Shaping a nanobody against a DjlA domain protein

The surface that the binder covers is mostly helical and belongs to a co-chaperone DjlA N-terminal domain-containing protein from Lentisphaerota. It includes a pair of phenylalanines beside a short loop, a helix that mixes acidic and hydrophobic side chains, and another helical stretch bearing polar residues, leucines and lysines.

Target sequence: MQPFDAQRFYGEISLAVTAFFSLNDKESLLIVGDLLGCLAEEADVLAQHADTPATARYQLAYDNLATVAKKLQINELLAMLNRLAKCDSPAHTGERKRVINEILKQLDAARALHSF

Starting nanobody sequence: QVQLQESGGGLVQAGGSLRLSCAASGSVSRLFITDWDRQAPGKQRELVATIALNGKTRYADSVKGRFTISRDNAKNTVYLQMNSLKPEDTAVYYCNALIYSSERPPGVYWGQGTQVTVSS

Co-folded model of the target and the binder:
């Protein structure tokens, strides 16, 4: 059985915070939690508008996720967002929803790992 | 409200220098990662330089050795020093930042852009 890589995904975000911000452990945990929440909120907007990817709401949420992933070098999220960008037509709606659900599942798993 | 404002653009001859500023105002606690991007007419927007909260920087290959990104945490301002400018550096330069405030979750903010024109 292959779990999706929640530990690697969480590890990338945690590493980005420590590598770029030089924060103590307490501050790092707070920032990682806040970033995961922000990403989850944007991913929820993608899911809410998954039938209408041309809308401004969907595109803004995609752009926000992509910008954060690029700035923090979160490769797992970038890979999923690149797959999502290829799903831009009505024929791709099923795959679009599957990719968005994968993003949400990885974010939920990372938040569970963080909450500990 | 958080706002980013670019300034310092203008017209300069090839070989000249300009210094761009990106100042954050409003309820701003910290600029976590600030990028300068640029977009020339008819081209895609490209990353020019990045600076993180801890001072770590990255540059596009096309500007390495010529451009320097820096920050002033007290002023919530990020600078781009552009030396040895070339006509191909002509573009609208945008700053964007991942910003954290104790009053708001982290978010990405964009400036309006400043024009840089390098004449031969």
């Amino acid at each position: 059985m292959q779990p999706f890589d929640a530990q690697r995904f969480y590890g990338e975000i945690s590493l980005a915070v420590t590598a770029f911000f030089s924060l103590n452990d307490k501050e790092s945990l707070l920032i990682v939690g806040d970033l995961l929440g922000c990403l989850a909120e944007e991913a929820d907007v993608l899911a809410q508008h998954a039938d209408t990817p041309a809308t401004a709401r969907y595109q803004l949420a995609y752009d926000n996720l992509a910008t954060v992933a690029k700035k923090l070098q979160i490769n797992e999220l970038l890979a999923m967002l690149n797959r999502l960008a290829k799903c831009d037509s009505p024929a791709h709606t099923g795959e679009r929803k599957r990719v968005i659900n994968e993003i949400l599942k990885q974010l939920d798993a990372a938040r569970a790992l963080h909450s500990f | 409200q958080v706002q980013l404002q670019e300034s310092g653009g203008g017209l300069v001859q090839a070989g000249g220098s300009l210094r761009l500023s990106c100042a954050a105002s409003g309820s701003v606690s910290r600029l976590f990662i600030t990028d300068w991007d640029r977009q020339a007419p008819g081209k895609q927007r490209e990353l020019v330089a990045t600076i993180a909260l801890n001072g770590k920087t990255r540059y596009a290959d096309s500007v390495k050795g010529r451009f320097t990104i820096s920050r002033d945490n007290a002023k919530n301002t990020v600078y781009l020093q552009m030396n040895s400018l070339k006509p191909e550096d002509t573009a609208v330069y945008y700053c964007n930042a991942l910003i954290y405030s104790s009053e708001r979750p982290p978010g990405v903010y964009w400036g309006q852009g400043t024009q840089v024109t390098v004449s031969s």

Residues are numbered sequentially along each chain, without an antibody numbering scheme. All structures and outcomes here are computed rather than measured, and real binding may differ. Each candidate is made from the best design so far, initially the starting nanobody, for which the model finds no reliable position on the target.

The first candidate carries T34D/A52M, in CDR1 and CDR2, where neither original residue has contacts that can be assigned. If this pair is applied to the binder, predicted binding goes down. The binder still has no settled position, so contacts cannot explain the loss, and both changes are dropped.

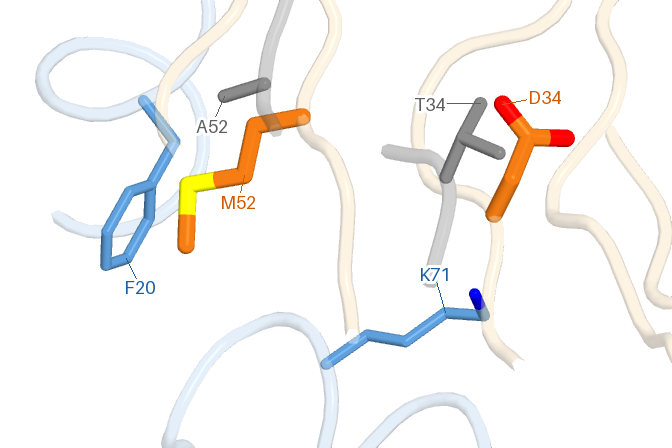
Binder changes T34D/A52M are shown with old side chains in gray, new ones in orange, and target F20 and K71 in blue. Each close-up shows one of several predicted models, with close polar atoms joined by dashes; the text counts only contacts that most of the models share.

Consider Y100V, which replaces a CDR3 tyrosine, so far without defined partners, with a small branched side chain. It is expected to worsen binding. The placement remains too uncertain to suggest a reason, and the starting design stays.

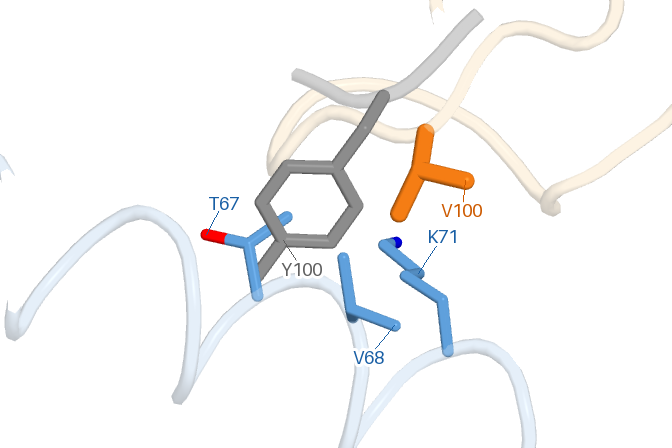
Y100V appears with target T67, V68 and K71, the old binder superimposed on the new pose.

F32L exchanges a CDR1 phenylalanine, also without defined partners, for leucine. The model returns improved binding to the target. The nanobody now takes a definite position, with its L32 against target F21. Leucine may fit beside that ring more easily than the larger, stiffer phenylalanine does. F32L is carried forward.

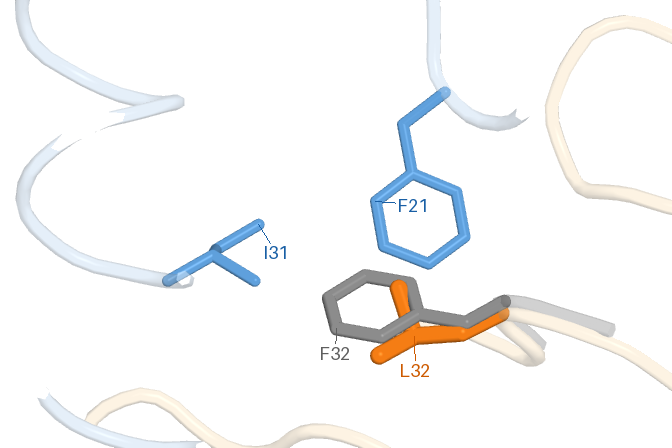
F32L is shown with target F21 and I31.

The next change is Y100R. In the best design so far, the tyrosine rests on target I31 and D34 and hydrogen-bonds to the latter. In terms of predicted binding, this variant is impaired. Arginine forms a salt bridge with target D34 but loses the ring's packing, which the charge pair apparently does not repay. Tyrosine stays.

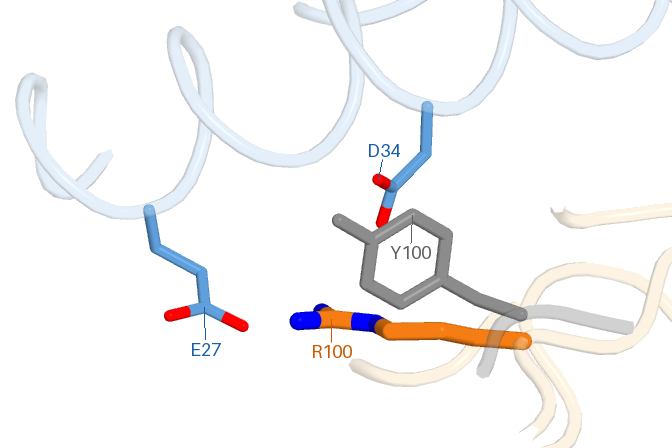
Y100R appears with target E27 and D34, the old binder overlaid on the new pose.

I33V shortens a CDR1 side chain that touches target F20, F21, K71 and L72. On this prediction, the change would make binding little different. Valine keeps only target F21 and K71, and binder L98 loses contact with target L35. The lost contacts seem to contribute little here, and the change is not kept.

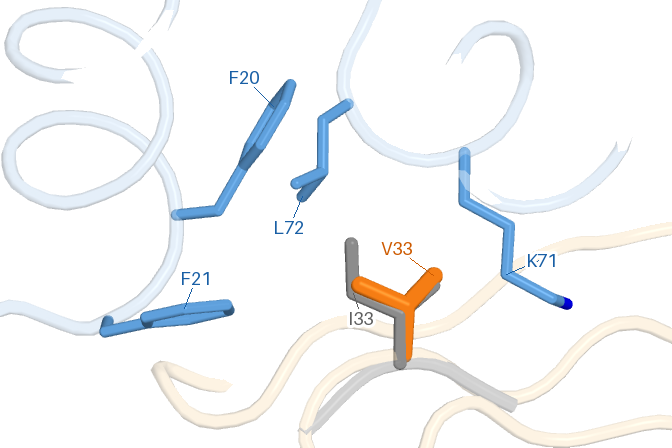
I33V is shown among target F20, F21, K71 and L72.

D35Q/Y100W alters both binder D35, which lies against target K71 and forms a salt bridge with it, and the tyrosine on target I31 and D34. If we introduce the pair, we expect far looser binding. The model can no longer place the binder reliably. Either the missing charge or the bulkier ring could be responsible, and both changes are discarded.

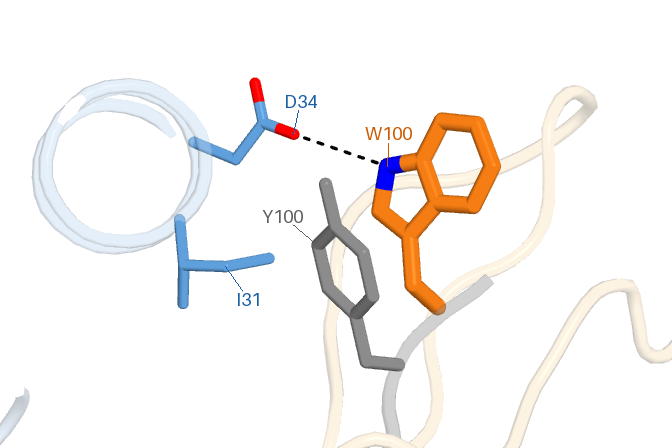
The Y100W change is shown with target I31 and D34.

D35S/L53I replaces the same partner of target K71, together with a CDR2 leucine that contacts target F21 and L23. If these changes are applied, predicted binding falls steeply. The defined pose is again lost, and the candidate is dropped. Both pairs that remove binder D35 fare badly, which suggests that its salt bridge matters, although neither isolates it.

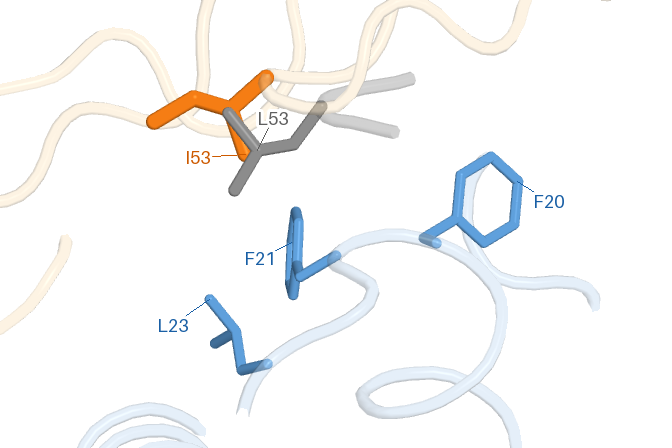
The L53I change is shown with target F20, F21 and L23.

Now consider G107K, at a CDR3 glycine with no lasting contact with the target. It is predicted to improve binding. The lysine only grazes target E41, but the surrounding contacts shift: binder R104 gains a salt bridge to target D34, and binder P105 meets target G37 and C38, while binder L98 and P106 leave target L35. The benefit may come from a reshaped loop or from added positive charge near an acidic helix. G107K joins F32L in the best design so far.

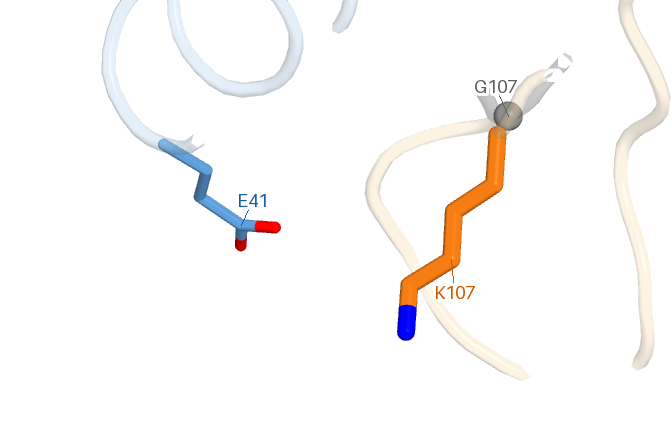
G107K is shown with target E41.

L32Y/T34E changes the CDR1 leucine on target F21 and a threonine that just brushes target K71. The model's output is greatly impaired binding. No dependable pose remains. Tyrosine may be too large, as phenylalanine seemed to be, but both candidates with an acid at binder position 34 also lose ground. The causes cannot be separated, and neither change is kept.

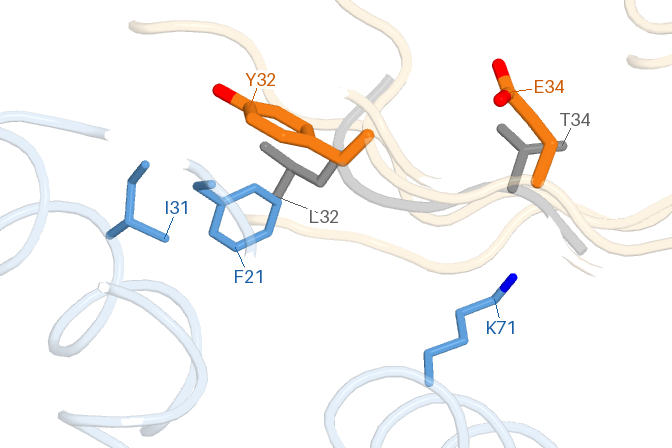
L32Y/T34E is shown with target F21, I31 and K71.

Y100R now returns in a binder carrying K107, where the tyrosine still lies on target I31 and D34 and hydrogen-bonds to the aspartate. As for computed binding, this variant is severely impaired. Arginine pairs with target D34, while binder R104 loses its salt bridge to that residue and binder P105 its packing there. Binder N96 also loses a backbone hydrogen bond with target K71, although binder L53 and N54 gain contact with target L23 and S22, respectively. The two arginines may be competing for one carboxylate. The candidate is set aside.

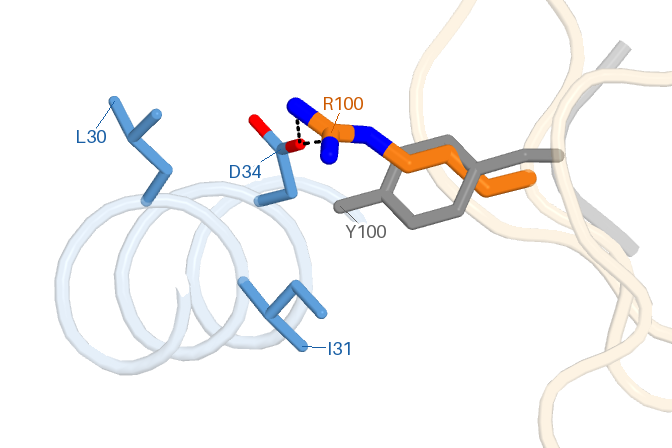
Y100R is shown with target L30, I31 and D34.

Y100R/P106I replaces that same tyrosine along with a CDR3 proline resting against target D34. On this prediction, the pair would make binding much stronger. Binder R100 now forms salt bridges with target E27 and D34 and lies against I31, while binder I106 spreads over target I31, D34, L35 and C38. Binder R104 switches from target D34 to E41, binder P105 leaves target G37 and C38, and binder L53 gains target L23.

Because Y100R alone is strongly harmful in the same background, P106I accounts for the difference between these two candidates, though its effect without the arginine is unknown. Replacing proline plausibly lets the loop settle so that each arginine has its own acidic partners. Both changes are carried forward.

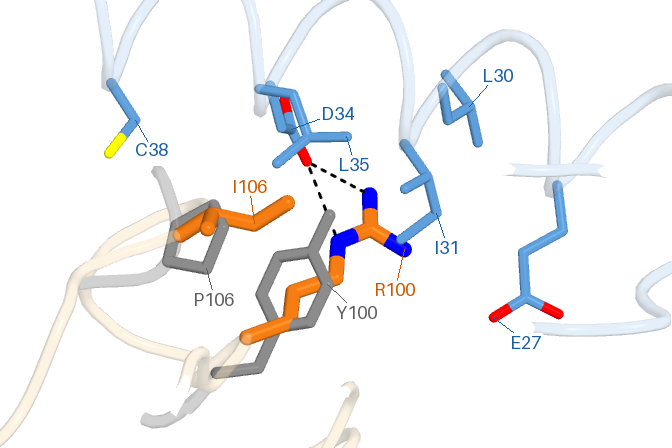
Y100R/P106I is shown with target E27, L30, I31, D34, L35 and C38.

N96F replaces an asparagine at the base of CDR3 that hydrogen-bonds to target T67 and K71, with a backbone hydrogen bond to the lysine as well. If we introduce it, we see much looser binding in the model. The ring touches the same residues, but the hydrogen bonds are gone. Binder L53, N54 and W110 also lose contacts with target L23, S22 and D63, respectively, suggesting that the added bulk disturbs the wider interface. Asparagine stays.

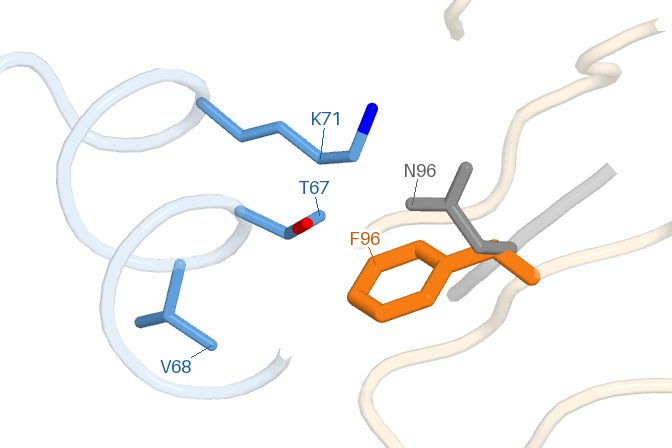
N96F is shown with target T67, V68 and K71.

L98D puts a carboxylate in place of a CDR3 leucine that touches target L35 in the best design so far. If it is applied, expected binding drops sharply. The binder has no clear position, probably because burying a charge among hydrophobic side chains strips it of water without supplying a partner. The change is discarded.

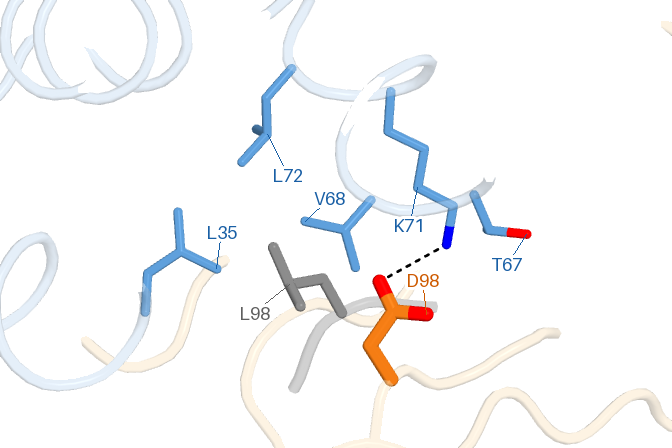
L98D is shown with target L35, T67, V68, K71 and L72.

Consider next L98I, which swaps the same leucine on target L35 for its isomer. It leaves predicted binding about where it was. Isoleucine leans instead on target V68, K71 and L72, and binder N96 loses its backbone hydrogen bond with target K71. This site appears to need hydrophobic character more than one exact shape. Leucine is retained.

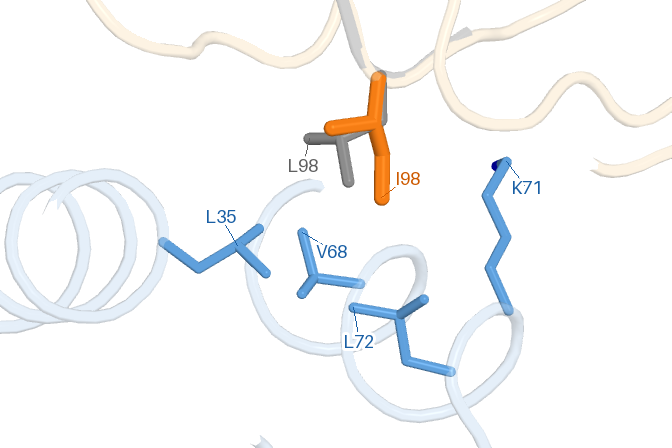
L98I is shown with target L35, V68, K71 and L72.

R30Y/P105R replaces a CDR1 arginine salt-bridged to target E27 and a CDR3 proline lying on target D34. The model reports essentially unaltered binding. The tyrosine covers target L23 and I31, and the new arginine pairs with target E41. Binder R104 moves from that glutamate to target L30 and D34, forming a salt bridge with the aspartate, while binder I106 loses target I31. Gains and losses may roughly cancel, and the pair is not kept.

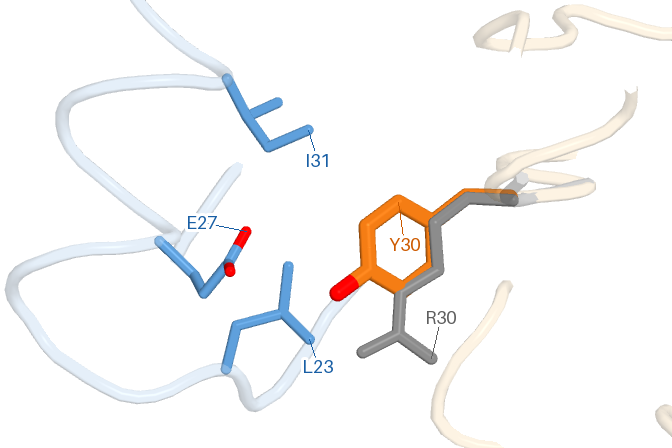
The R30Y change is shown with target L23, E27 and I31.

K107R keeps the positive charge of a binder lysine that now only skims target C38. In predicted binding, this variant is impaired. Arginine gains a salt bridge with target E41, so the contacts do not explain the loss, and an added charge pair is evidently no guarantee of improvement. Lysine stays.

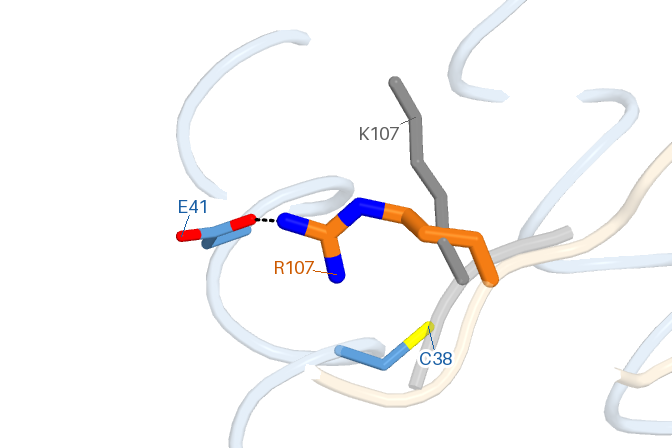
K107R is shown with target C38 and E41.

I106V trims the binder isoleucine that spans target I31, D34, L35 and C38. On this prediction, binding would be much the same. Valine retains only target D34. Binder N96 loses its backbone hydrogen bond with target K71 and binder R104 its salt bridge with target E41, while binder R58 gains hydrogen bonds to the backbone of target K70 and K71. Those bonds may compensate, or the earlier benefit may owe more to removing proline than to isoleucine's broad packing. Isoleucine is kept.

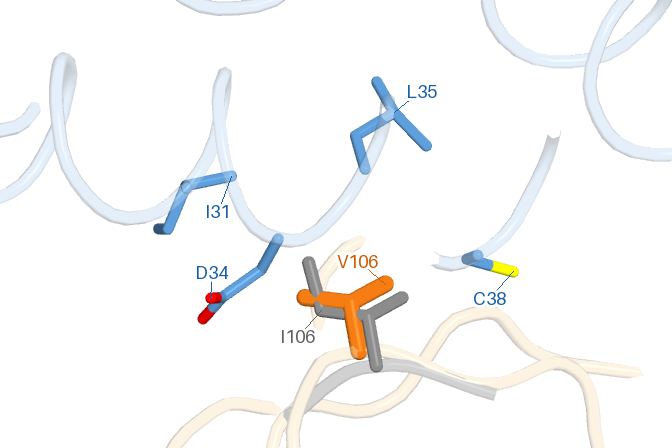
I106V is shown with target I31, D34, L35 and C38.

R30L replaces the CDR1 arginine paired with target E27 by an uncharged side chain. If we introduce it, we expect roughly steady binding. Leucine makes only glancing contact with target I31. Together with R30Y/P105R, this suggests that the salt bridge is dispensable, perhaps because binder R100 also reaches target E27. The change is not carried forward.

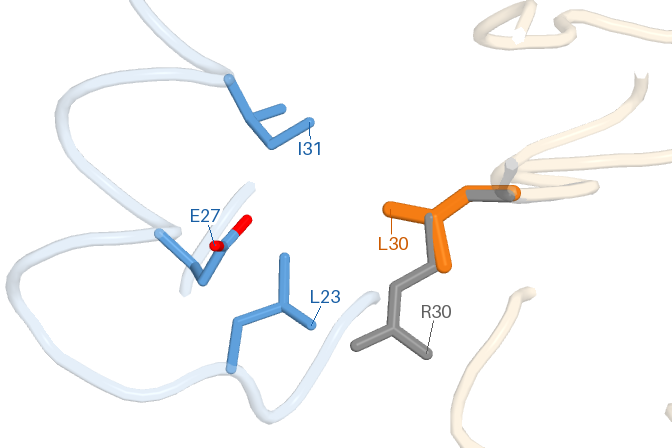
R30L is shown with target L23, E27 and I31.

The best design overall carries F32L/Y100R/P106I/G107K. It has a confidently modelled interface and is predicted to bind far better than the starting nanobody.

Final sequence: QVQLQESGGGLVQAGGSLRLSCAASGSVSRLLITDWDRQAPGKQRELVATIALNGKTRYADSVKGRFTISRDNAKNTVYLQMNSLKPEDTAVYYCNALIRSSERPIKVYWGQGTQVTVSS

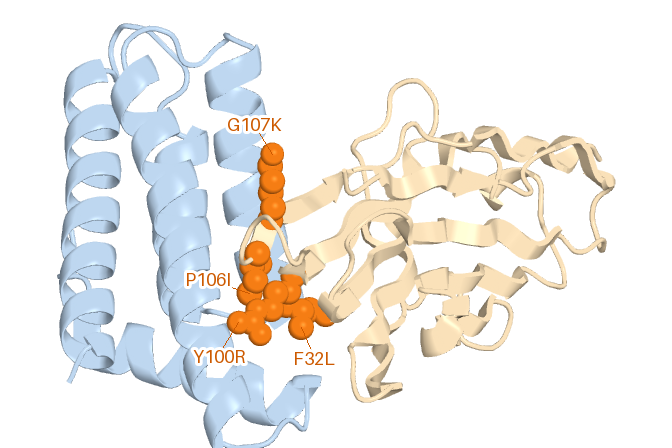
The whole final complex is shown with the target in pale blue, the binder in pale orange, and side chains that differ from the start as orange spheres.

The predictions favor a binder that covers target F20, F21 and L23 with moderately sized hydrophobic side chains, using L32 in CDR1 and A52 and L53 in CDR2, with binder N54 adding hydrogen bonds. Around target T67 and K71, they favor a small hydrogen-bonding residue at binder position 96 and probably an acid at 35, with binder V108 and W110 packing nearby. Binder position 98 needs a hydrophobic residue such as leucine or isoleucine. Along the helix bearing target E27, D34 and E41, the preferred CDR3 is positively charged, with R100, R104 and K107, provided that isoleucine or valine replaces proline at 106.

Binder position 30 appears tolerant, and 33 accepts valine. The predictions argue against an acid at binder position 98, a bulky ring at 96, arginine at 107, and arginine at 100 while proline remains at 106. Less certainly, because much of the evidence comes from paired changes, they also disfavor an aromatic residue at binder position 32, an acid at 34 and loss of the charge at 35.